# Side-chain changes in a nanobody against a Cytophaga heme biosynthesis enzyme

The target is an enzyme of heme biosynthesis from Cytophaga, possibly a single domain of it.

Target sequence: MNRLEYLLQLHQEQPEDPFLLYGIALEYQKSESPETSSVFDQLLTTFPSYLPTYYQAAAYFSEGGLHEKALTIYTIGIELAQQQNELKTLAELKNAKQNLEIDLM

Starting nanobody (both chains are numbered sequentially): EVQLVESGGGLVQAGGSLRLSCAASGFTGRIFSATWYRQAPGKEREWVAAINWDGNTYYADSVKGRFTISRDNSKNTVYLQMNSLKPEDTAVYYCNVRPLSVVHGGQQYWGQGTQVTVSS

Predicted starting complex, target first:
Amino acid sequence: MNRLEYLLQLHQEQPEDPFLLYGIALEYQKSESPETSSVFDQLLTTFPSYLPTYYQAAAYFSEGGLHEKALTIYTIGIELAQQQNELKTLAELKNAKQNLEIDLM
Amino acid sequence: EVQLVESGGGLVQAGGSLRLSCAASGFTGRIFSATWYRQAPGKEREWVAAINWDGNTYYADSVKGRFTISRDNSKNTVYLQMNSLKPEDTAVYYCNVRPLSVVHGGQQYWGQGTQVTVSS
């Protein structure tokens, strides 16, 4: 059983665990699957408090040209990182957001 | 200022249908996501259905196939079509909207709720 198949099986058994759905998103992204965007959107919509999603999803959408969506995702992630006291993630999200803003100038 | 007003709740017999509306006023931007939650007496508030920026929809297993979320961006209104209603769908339904904003993307707006009662 490959890694994606294993994660899909575990997610079916434990649908409330965002870690598994996040792992699925990363496997889809690695294989350049068209499913990648829908899984990131599902994470952002149904597990909005799962902080790891925000950096990866915003970067993914930015690379796809969806800059306003990416900036919004970074902004939400920054607020969430502050609420969770996640200082390293907060700094990473702020830097990524700023770099995208500069690139769009 | 943003205000959300839910409407369309009421009393309906099992198997019936209702359409909930959530109208946003004072909101000039686009919506990042909109979500319907519900809370029955003595239970925790539960996630029901959501629609994201791209128009993709998501449903809790308990309502999948029976409920449909949609939106009309020209009216800043989100809808929840509820078909094949069951007594267990009885709850206060709340609308939650998050704007698409690079400044205030973390801001959420909640409506006051609308009662749905499904009788046997």
């Amino acid at each position: 059983m490959n890694r994606l198949e294993y994660l899909l099986q575990l997610h079916q058994e434990q649908p409330e665990d965002p870690f598994l759905l996040y792992g699925i998103a990363l496997e889809y992204q690695k294989s350049e699957s068209p499913e990648t965007s829908s899984v990131f959107d599902q994470l952002l919509t149904t597990f909005p408090s799962y902080l790891p999603t925000y950096y990866q999803a915003a970067a993914y959408f930015s690379e796809g040209g969806l800059h306003e969506k990416a900036l919004t995702i970074y902004t939400i992630g920054i607020e969430l990182a502050q609420q969770q006291n996640e200082l390293k993630t907060l700094a990473e999200l702020k830097n990524a957001k700023q770099n995208l803003e500069i690139d769009l100038m | 200022e943003v205000q959300l007003v839910e409407s369309g709740g009421g009393l309906v017999q099992a198997g019936g249908s209702l359409r909930l509306s959530c109208a946003a006023s004072g909101f000039t931007g686009r919506i990042f996501s909109a979500t319907w939650y519900r809370q029955a007496p003595g239970k925790e508030r539960e996630w029901v259905a959501a629609i994201n920026w791209d128009g993709n929809t998501y449903y809790a297993d308990s309502v999948k196939g029976r409920f449909t979320i949609s939106r009309d961006n020209s009216k800043n209104t989100v809808y929840l079509q509820m078909n094949s209603l069951k007594p267990e769908d009885t709850a206060v339904y709340y609308c939650n909207v998050r704007p698409l904003s690079v400044v205030h993307g973390g801001q959420q707006y909640w409506g006051q709720g609308t009662q749905v009662t499904v009788s046997s």

All structures and binding effects described here are inferred by computation, not observed in experiments.

## 1. Tyr58→Phe + Arg98→Leu

The mutant Tyr58→Phe + Arg98→Leu is a better predicted binder than the starting nanobody and becomes the best design so far. In CDR2, Tyr58 lies against the target's helical Gln42, Thr45 and Thr46, whereas Phe58, lacking the hydroxyl, covers Asp41, Gln42 and Thr45. In CDR3, position 98 trades the target's Ile76 for Pro48, a nonpolar loop residue that plausibly suits leucine.

The whole nanobody shifts. Its Ser33 and Ala50 reach the target's Thr45, and its Phe32 exchanges the target's Ile73 for Tyr54. Binder Arg30 loses a salt bridge to target Glu68, while binder Asp54 moves away from the like-charged target Asp41. This comparison cannot divide the credit between the mutations.

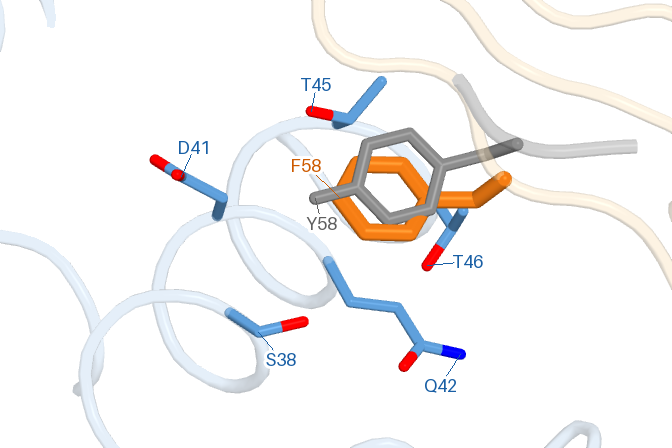
Tyr58→Phe beside the target's Asp41, Gln42, Thr45 and Thr46, with the old side chain gray, the new one orange and target residues blue. The close-ups each come from a single predicted structure, whose polar contacts are dashed; the description keeps to bonds found in a majority of the models.

## 2. Phe32→Trp + Gln107→Arg

Predicted binding is greatly reduced by Phe32→Trp + Gln107→Arg. Phe32 in CDR1 rests on the target's Tyr54, Thr72 and Ile76, while Gln107 in CDR3 only grazes the target's Gln83. The mutant cannot be placed reliably, so its contacts are unknown, and either the larger ring or the added charge could be responsible.

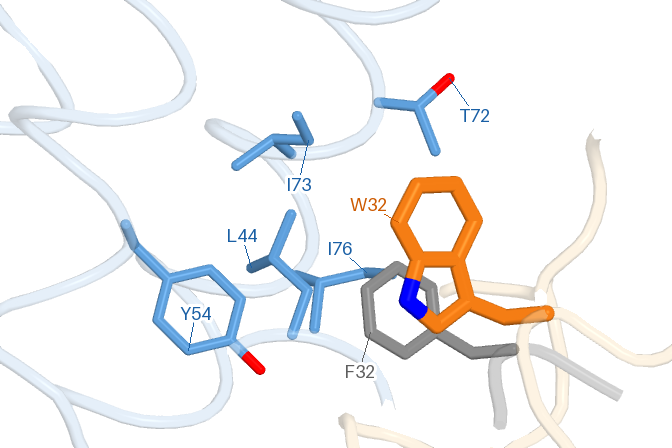
Phe32→Trp with the target's Leu44, Tyr54, Thr72 and Ile76.

## 3. Gly106→Ala

With Gly106→Ala in CDR3, the nanobody is less likely to bind, by the model. The glycine skims the target's helical Glu79, Leu80 and Gln83, and alanine makes fuller contact with Glu79 and Leu80. Binder Trp47 and Leu100 also gain contacts, with target Glu16 and Thr72 respectively. These gains do not explain the outcome; the loop may need glycine's backbone freedom.

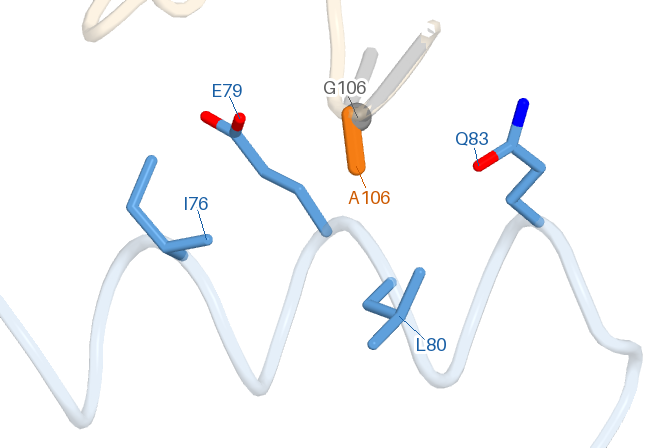
Gly106→Ala with the target's Glu79, Leu80 and Gln83.

## 4. Phe32→Trp

On its own, Phe32→Trp gives a much poorer predicted binder. No dependable arrangement replaces the fit of phenylalanine against the target's Tyr54, Thr72 and Ile76, suggesting that the indole is too large for this mostly nonpolar site. This mutation could account for the result of mutant 2, leaving the effect of Gln107→Arg unknown.

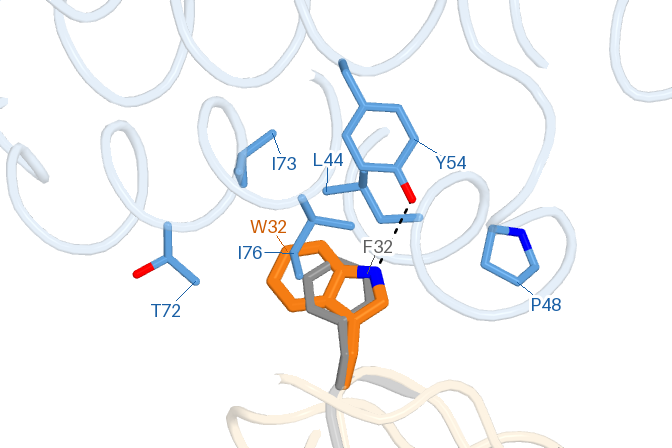
Phe32→Trp among the target's Leu44, Pro48, Tyr54, Thr72 and Ile76.

## 5. Gln107→Gly

Gln107→Gly sharply reduces predicted binding. The model no longer settles on a binding position, which the glutamine's faint contact with the target's Gln83 hardly explains. Adding a glycine after the binder's Gly105 and Gly106 may leave CDR3 too flexible.

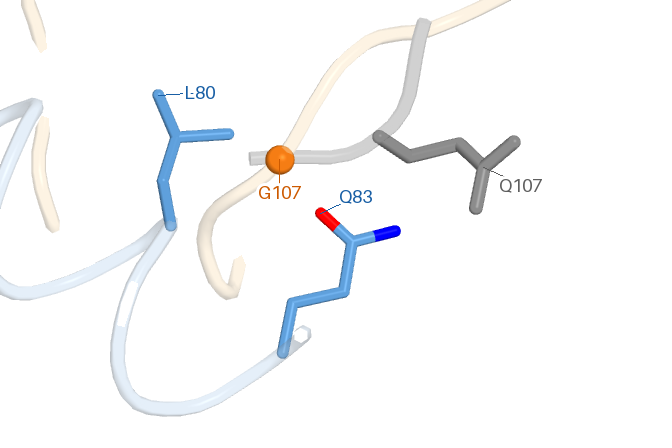
Gln107→Gly near the target's Leu80 and Gln83.

## 6. Phe58→Tyr

The reversion Phe58→Tyr makes the nanobody far less likely to bind, by the model. Tyrosine keeps the contacts with the target's Asp41, Gln42 and Thr45 and adds Thr46, but binder Asp54 again approaches target Asp41. That repulsion, or the cost of sheltering an unpaired hydroxyl, may be responsible. With Leu98 held constant, this mutant isolates a preference for phenylalanine at position 58.

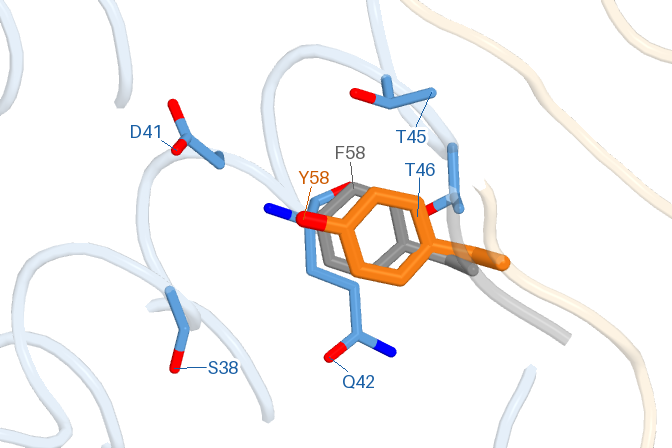
Phe58→Tyr with the target's Asp41, Gln42, Thr45 and Thr46.

## 7. Gln108→Thr

Gln108→Thr in CDR3 yields a much poorer predicted binder. The glutamine forms a hydrogen bond to Ser49 in a target loop. Threonine is also polar, but it is shorter and branched near the backbone, so it may be unable to reach the serine. The mutant's placement is too uncertain to confirm this.

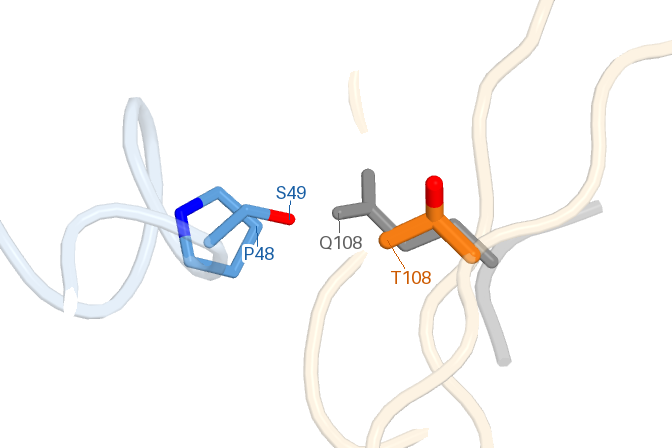
Gln108→Thr beside the target's Pro48 and Ser49.

## 8. Phe58→Arg

Predicted binding falls steeply with Phe58→Arg. Although arginine could in principle pair with the target's Asp41, no convincing complex emerges. A flexible, charged chain is probably a poor substitute for the flat ring lying across the target's Asp41, Gln42 and Thr45.

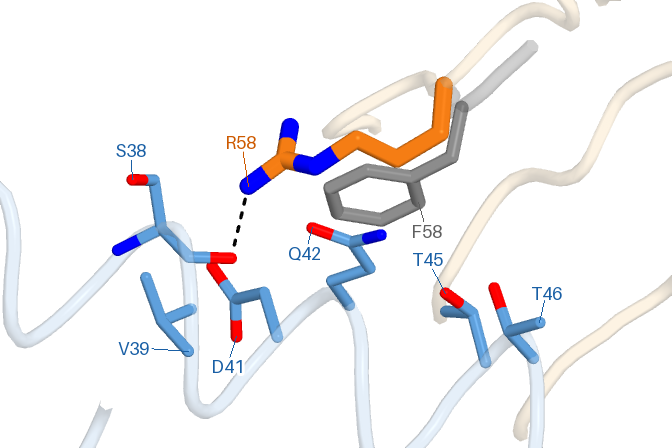
Phe58→Arg with the target's Ser38, Asp41, Gln42 and Thr45.

## 9. Gln108→Ser

The Gln108→Ser mutant is a poorer predicted binder, though the loss is smaller than with threonine. The hydrogen bond to the target's Ser49 disappears, and the new serine makes no lasting contact. Binder Ser33 gains a hydrogen bond to the backbone of target Thr45 and a contact with Pro48, evidently without compensating. Both short substitutes suggest that glutamine's reach matters.

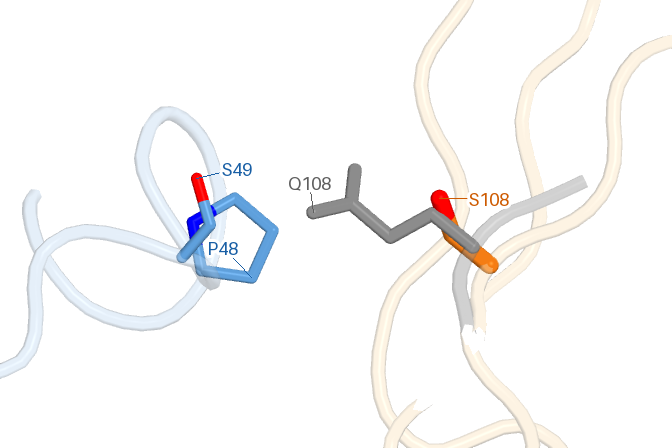
Gln108→Ser near the target's Pro48 and Ser49.

## 10. Trp53→Tyr + Gln108→Leu

Trp53→Tyr + Gln108→Leu leaves the nanobody much less likely to bind, by the model. Trp53 in CDR2 lies against the target's Lys69, Thr72 and Ile73, and tyrosine offers less surface. Leucine at 108 has no polar group to bond with the target's Ser49. The mutant's orientation is unresolved, and this pair alone cannot show which change matters.

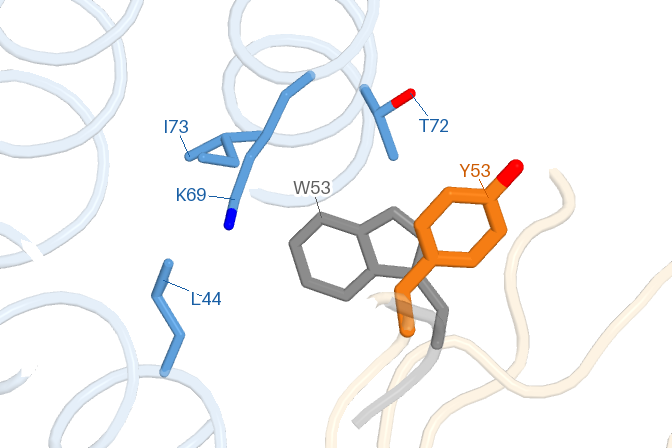
Trp53→Tyr with the target's Lys69, Thr72 and Ile73.

## 11. Arg30→Ser

Arg30→Ser in CDR1 improves predicted binding and is carried forward. The arginine has lacked a stable target partner since the shift in mutant 1, and serine has none either. The gains lie elsewhere: binder Phe32 adds a contact with target Leu44, and binder Gly106 forms a backbone hydrogen bond with target Gln83. Removing a long, unpaired side chain may let the loops settle more closely.

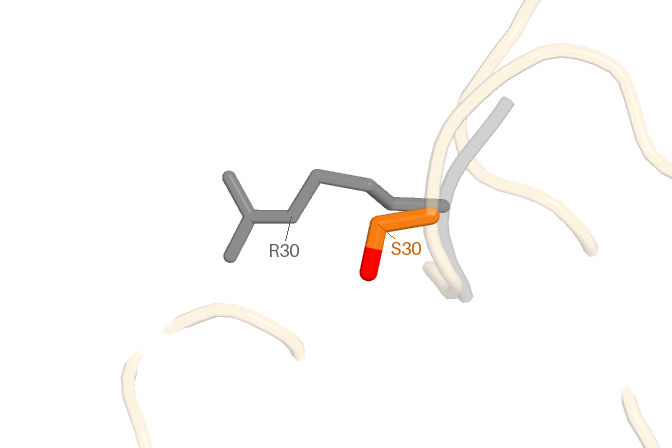
Arg30→Ser, with no target residue near enough to be drawn.

## 12. Ser33→Thr + Gly105→Leu

Against the new best design so far, Ser33→Thr + Gly105→Leu is a far poorer predicted binder. Position 33 in CDR1 still meets the target's Thr45, and position 105 in CDR3 still only brushes Glu79 and Gln83. However, binder Phe32 loses target Leu44, binder Ala50 loses target Thr46, and binder Thr35 loses its hydrogen bond to the backbone of target Thr45. The extra bulk seems to disturb neighboring contacts, but neither mutation can be singled out.

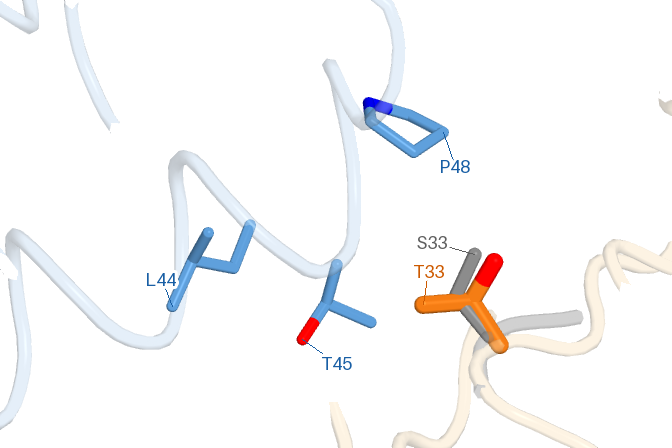
Ser33→Thr with the target's Leu44, Thr45 and Pro48.

## 13. Phe58→Gln + Leu98→Val

Phe58→Gln + Leu98→Val greatly reduces predicted binding. Glutamine removes the ring covering the target's Asp41, Gln42, Thr45 and Thr46, while valine shortens the side chain that meets the target's Pro48. Either could weaken the fit, and the model offers no trustworthy complex to distinguish them.

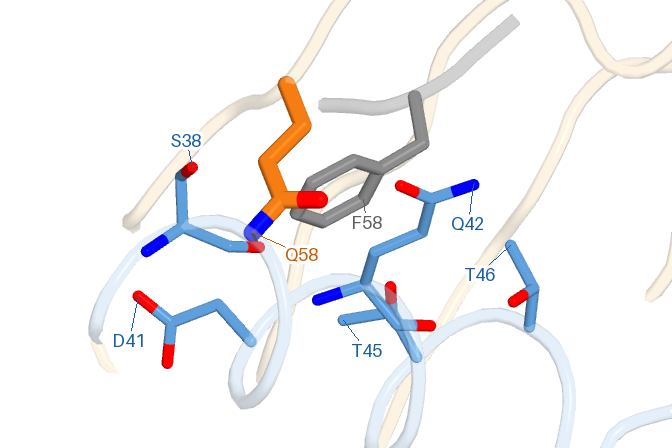
Phe58→Gln with the target's Asp41, Gln42, Thr45 and Thr46.

## 14. Asp54→Glu

With Asp54→Glu in CDR2, the nanobody is more likely to bind, by the model, and this mutant becomes the best design so far. Glutamate preserves the salt bridge to the target's Lys69 and also lies against that lysine, probably helped by its extra methylene. This apparently outweighs its proximity to the like-charged target Asp41 and the loss of contact between binder Trp53 and target Ile73.

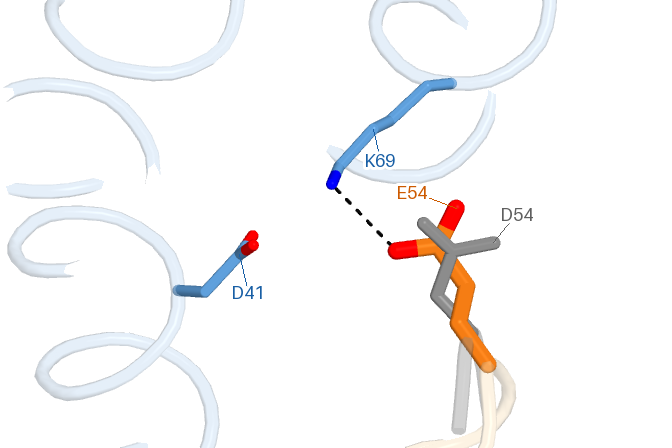
Asp54→Glu with the target's Asp41 and Lys69.

## 15. Phe32→Leu

Phe32→Leu produces a much poorer predicted binder. Phenylalanine now spans the target's Leu44, Tyr54, Thr72 and Ile76, whereas the leucine mutant has no well-defined position on the target. Together with the tryptophan result, this suggests that hydrophobicity is not enough and that the site selects for the size and shape of a phenyl ring.

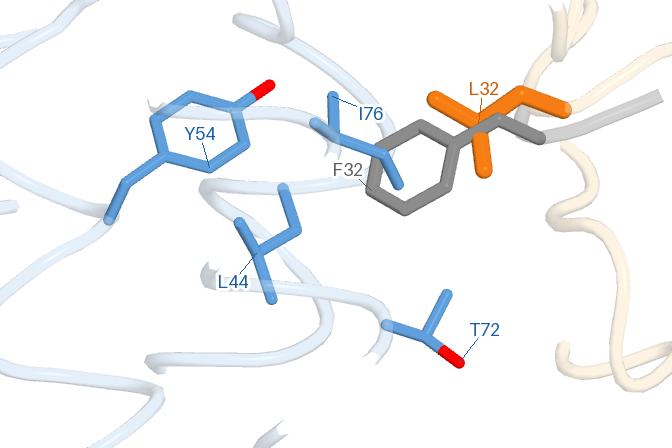
Phe32→Leu among the target's Leu44, Tyr54, Thr72 and Ile76.

## 16. Ala50→Thr

Predicted binding drops sharply with Ala50→Thr in CDR2. Alanine only lightly touches the target's Thr45 and Thr46, but light contact need not mean spare room. A branched side chain may crowd this helix, although the modelled complex is too uncertain to demonstrate a clash.

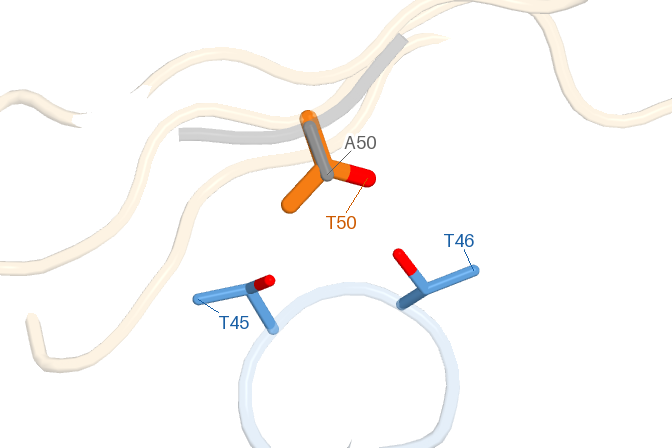
Ala50→Thr beside the target's Thr45 and Thr46.

## 17. Asn52→Tyr

The CDR2 mutant Asn52→Tyr is far less likely to bind, by the model. Asparagine both touches the target's Thr45 and forms a hydrogen bond with it. Tyrosine gives no reliable docking arrangement, plausibly because its bulky ring cannot reproduce that short polar link.

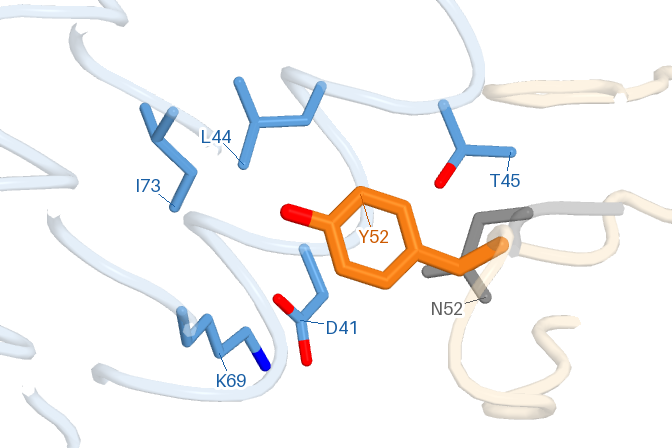
Asn52→Tyr with the target's Asp41, Leu44, Thr45 and Lys69.

## 18. Trp53→Tyr

Predicted binding is essentially unchanged by Trp53→Tyr alone, and tryptophan is retained. Tyrosine keeps the contact with the target's Thr72 and gives up Lys69, so this position appears to tolerate a smaller ring. The result points to Gln108→Leu as the likelier cause of the loss in mutant 10, although the background now includes Ser30 and Glu54.

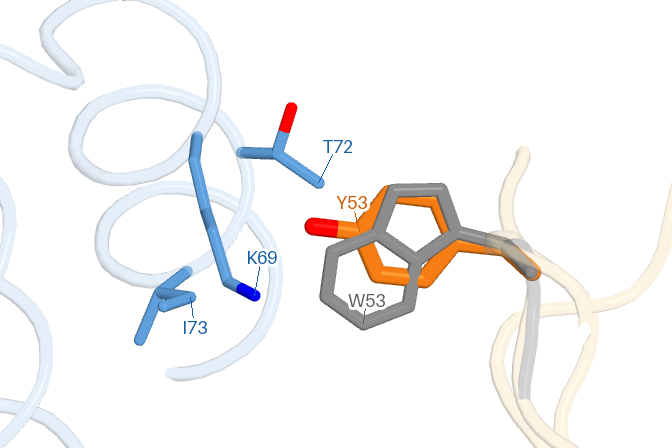
Trp53→Tyr near the target's Lys69, Thr72 and Ile73.

## 19. Ser33→Asn

Ser33→Asn gives a far poorer predicted binder. Asparagine keeps the contact with the target's Thr45 and adds Pro48, and binder Trp53 regains target Ile73. However, the binder's framework Trp47 loses a backbone hydrogen bond with target Glu16. The contacts only partly explain so large a loss; the bigger side chain may alter how the nanobody sits.

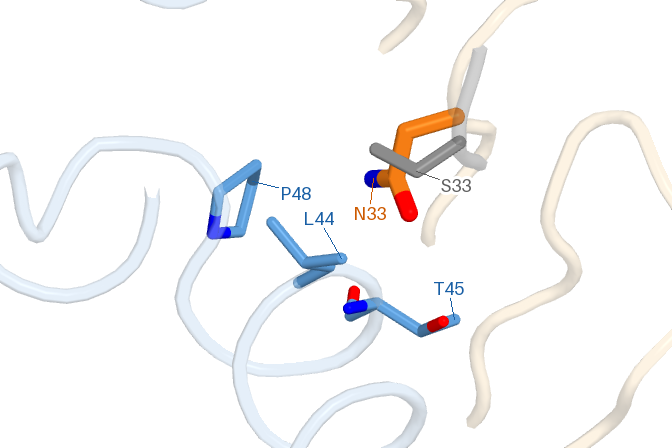
Ser33→Asn with the target's Leu44, Thr45 and Pro48.

## The final design and what the target favors

The best design overall is mutant 14, which carries Arg30→Ser + Asp54→Glu + Tyr58→Phe + Arg98→Leu. It is a far better predicted binder than the starting nanobody, and its interface is modelled with confidence.

Final sequence: EVQLVESGGGLVQAGGSLRLSCAASGFTGSIFSATWYRQAPGKEREWVAAINWEGNTFYADSVKGRFTISRDNSKNTVYLQMNSLKPEDTAVYYCNVLPLSVVHGGQQYWGQGTQVTVSS

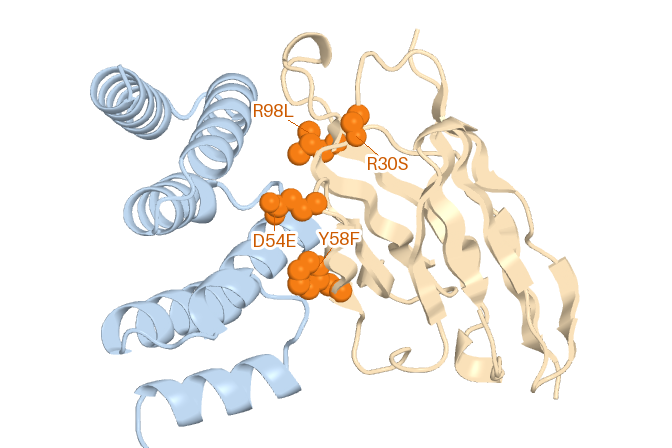
The final complex, with the target pale blue, the binder pale orange and the side chains that differ from the start as orange spheres.

The predictions favor phenylalanine at two binder positions: 32, against the target's Leu44, Tyr54, Thr72 and Ile76, and 58, along the helix from Asp41 to Thr46. Around the target's Thr45 they favor compact binder residues, namely Ser33, Ala50 and the hydrogen-bonding Asn52, with Thr35 bonded to the target backbone. The target's Lys69 is better served by glutamate than aspartate at binder position 54, while position 53 accepts tryptophan or tyrosine. At position 30, away from the target, serine is preferred to arginine.

In CDR3, the model favors Gln108 for reaching the target's Ser49, Gly106 beside the target's Gln83, and glutamine over glycine at 107. Binder Leu98 meets target Pro48, binder Val102 meets target Glu79, and framework Trp47 engages target Glu16 and Thr46, but none of these binder positions is tested alone.

The changes to avoid, on these predictions, are a larger or nonaromatic side chain at binder position 32, a hydroxyl or positive charge at 58, added bulk at 33, 50, 52 or 106, and a shorter side chain at 108. Extra contact is not sufficient in itself, since several mutants touch more of the target yet are poorer predicted binders.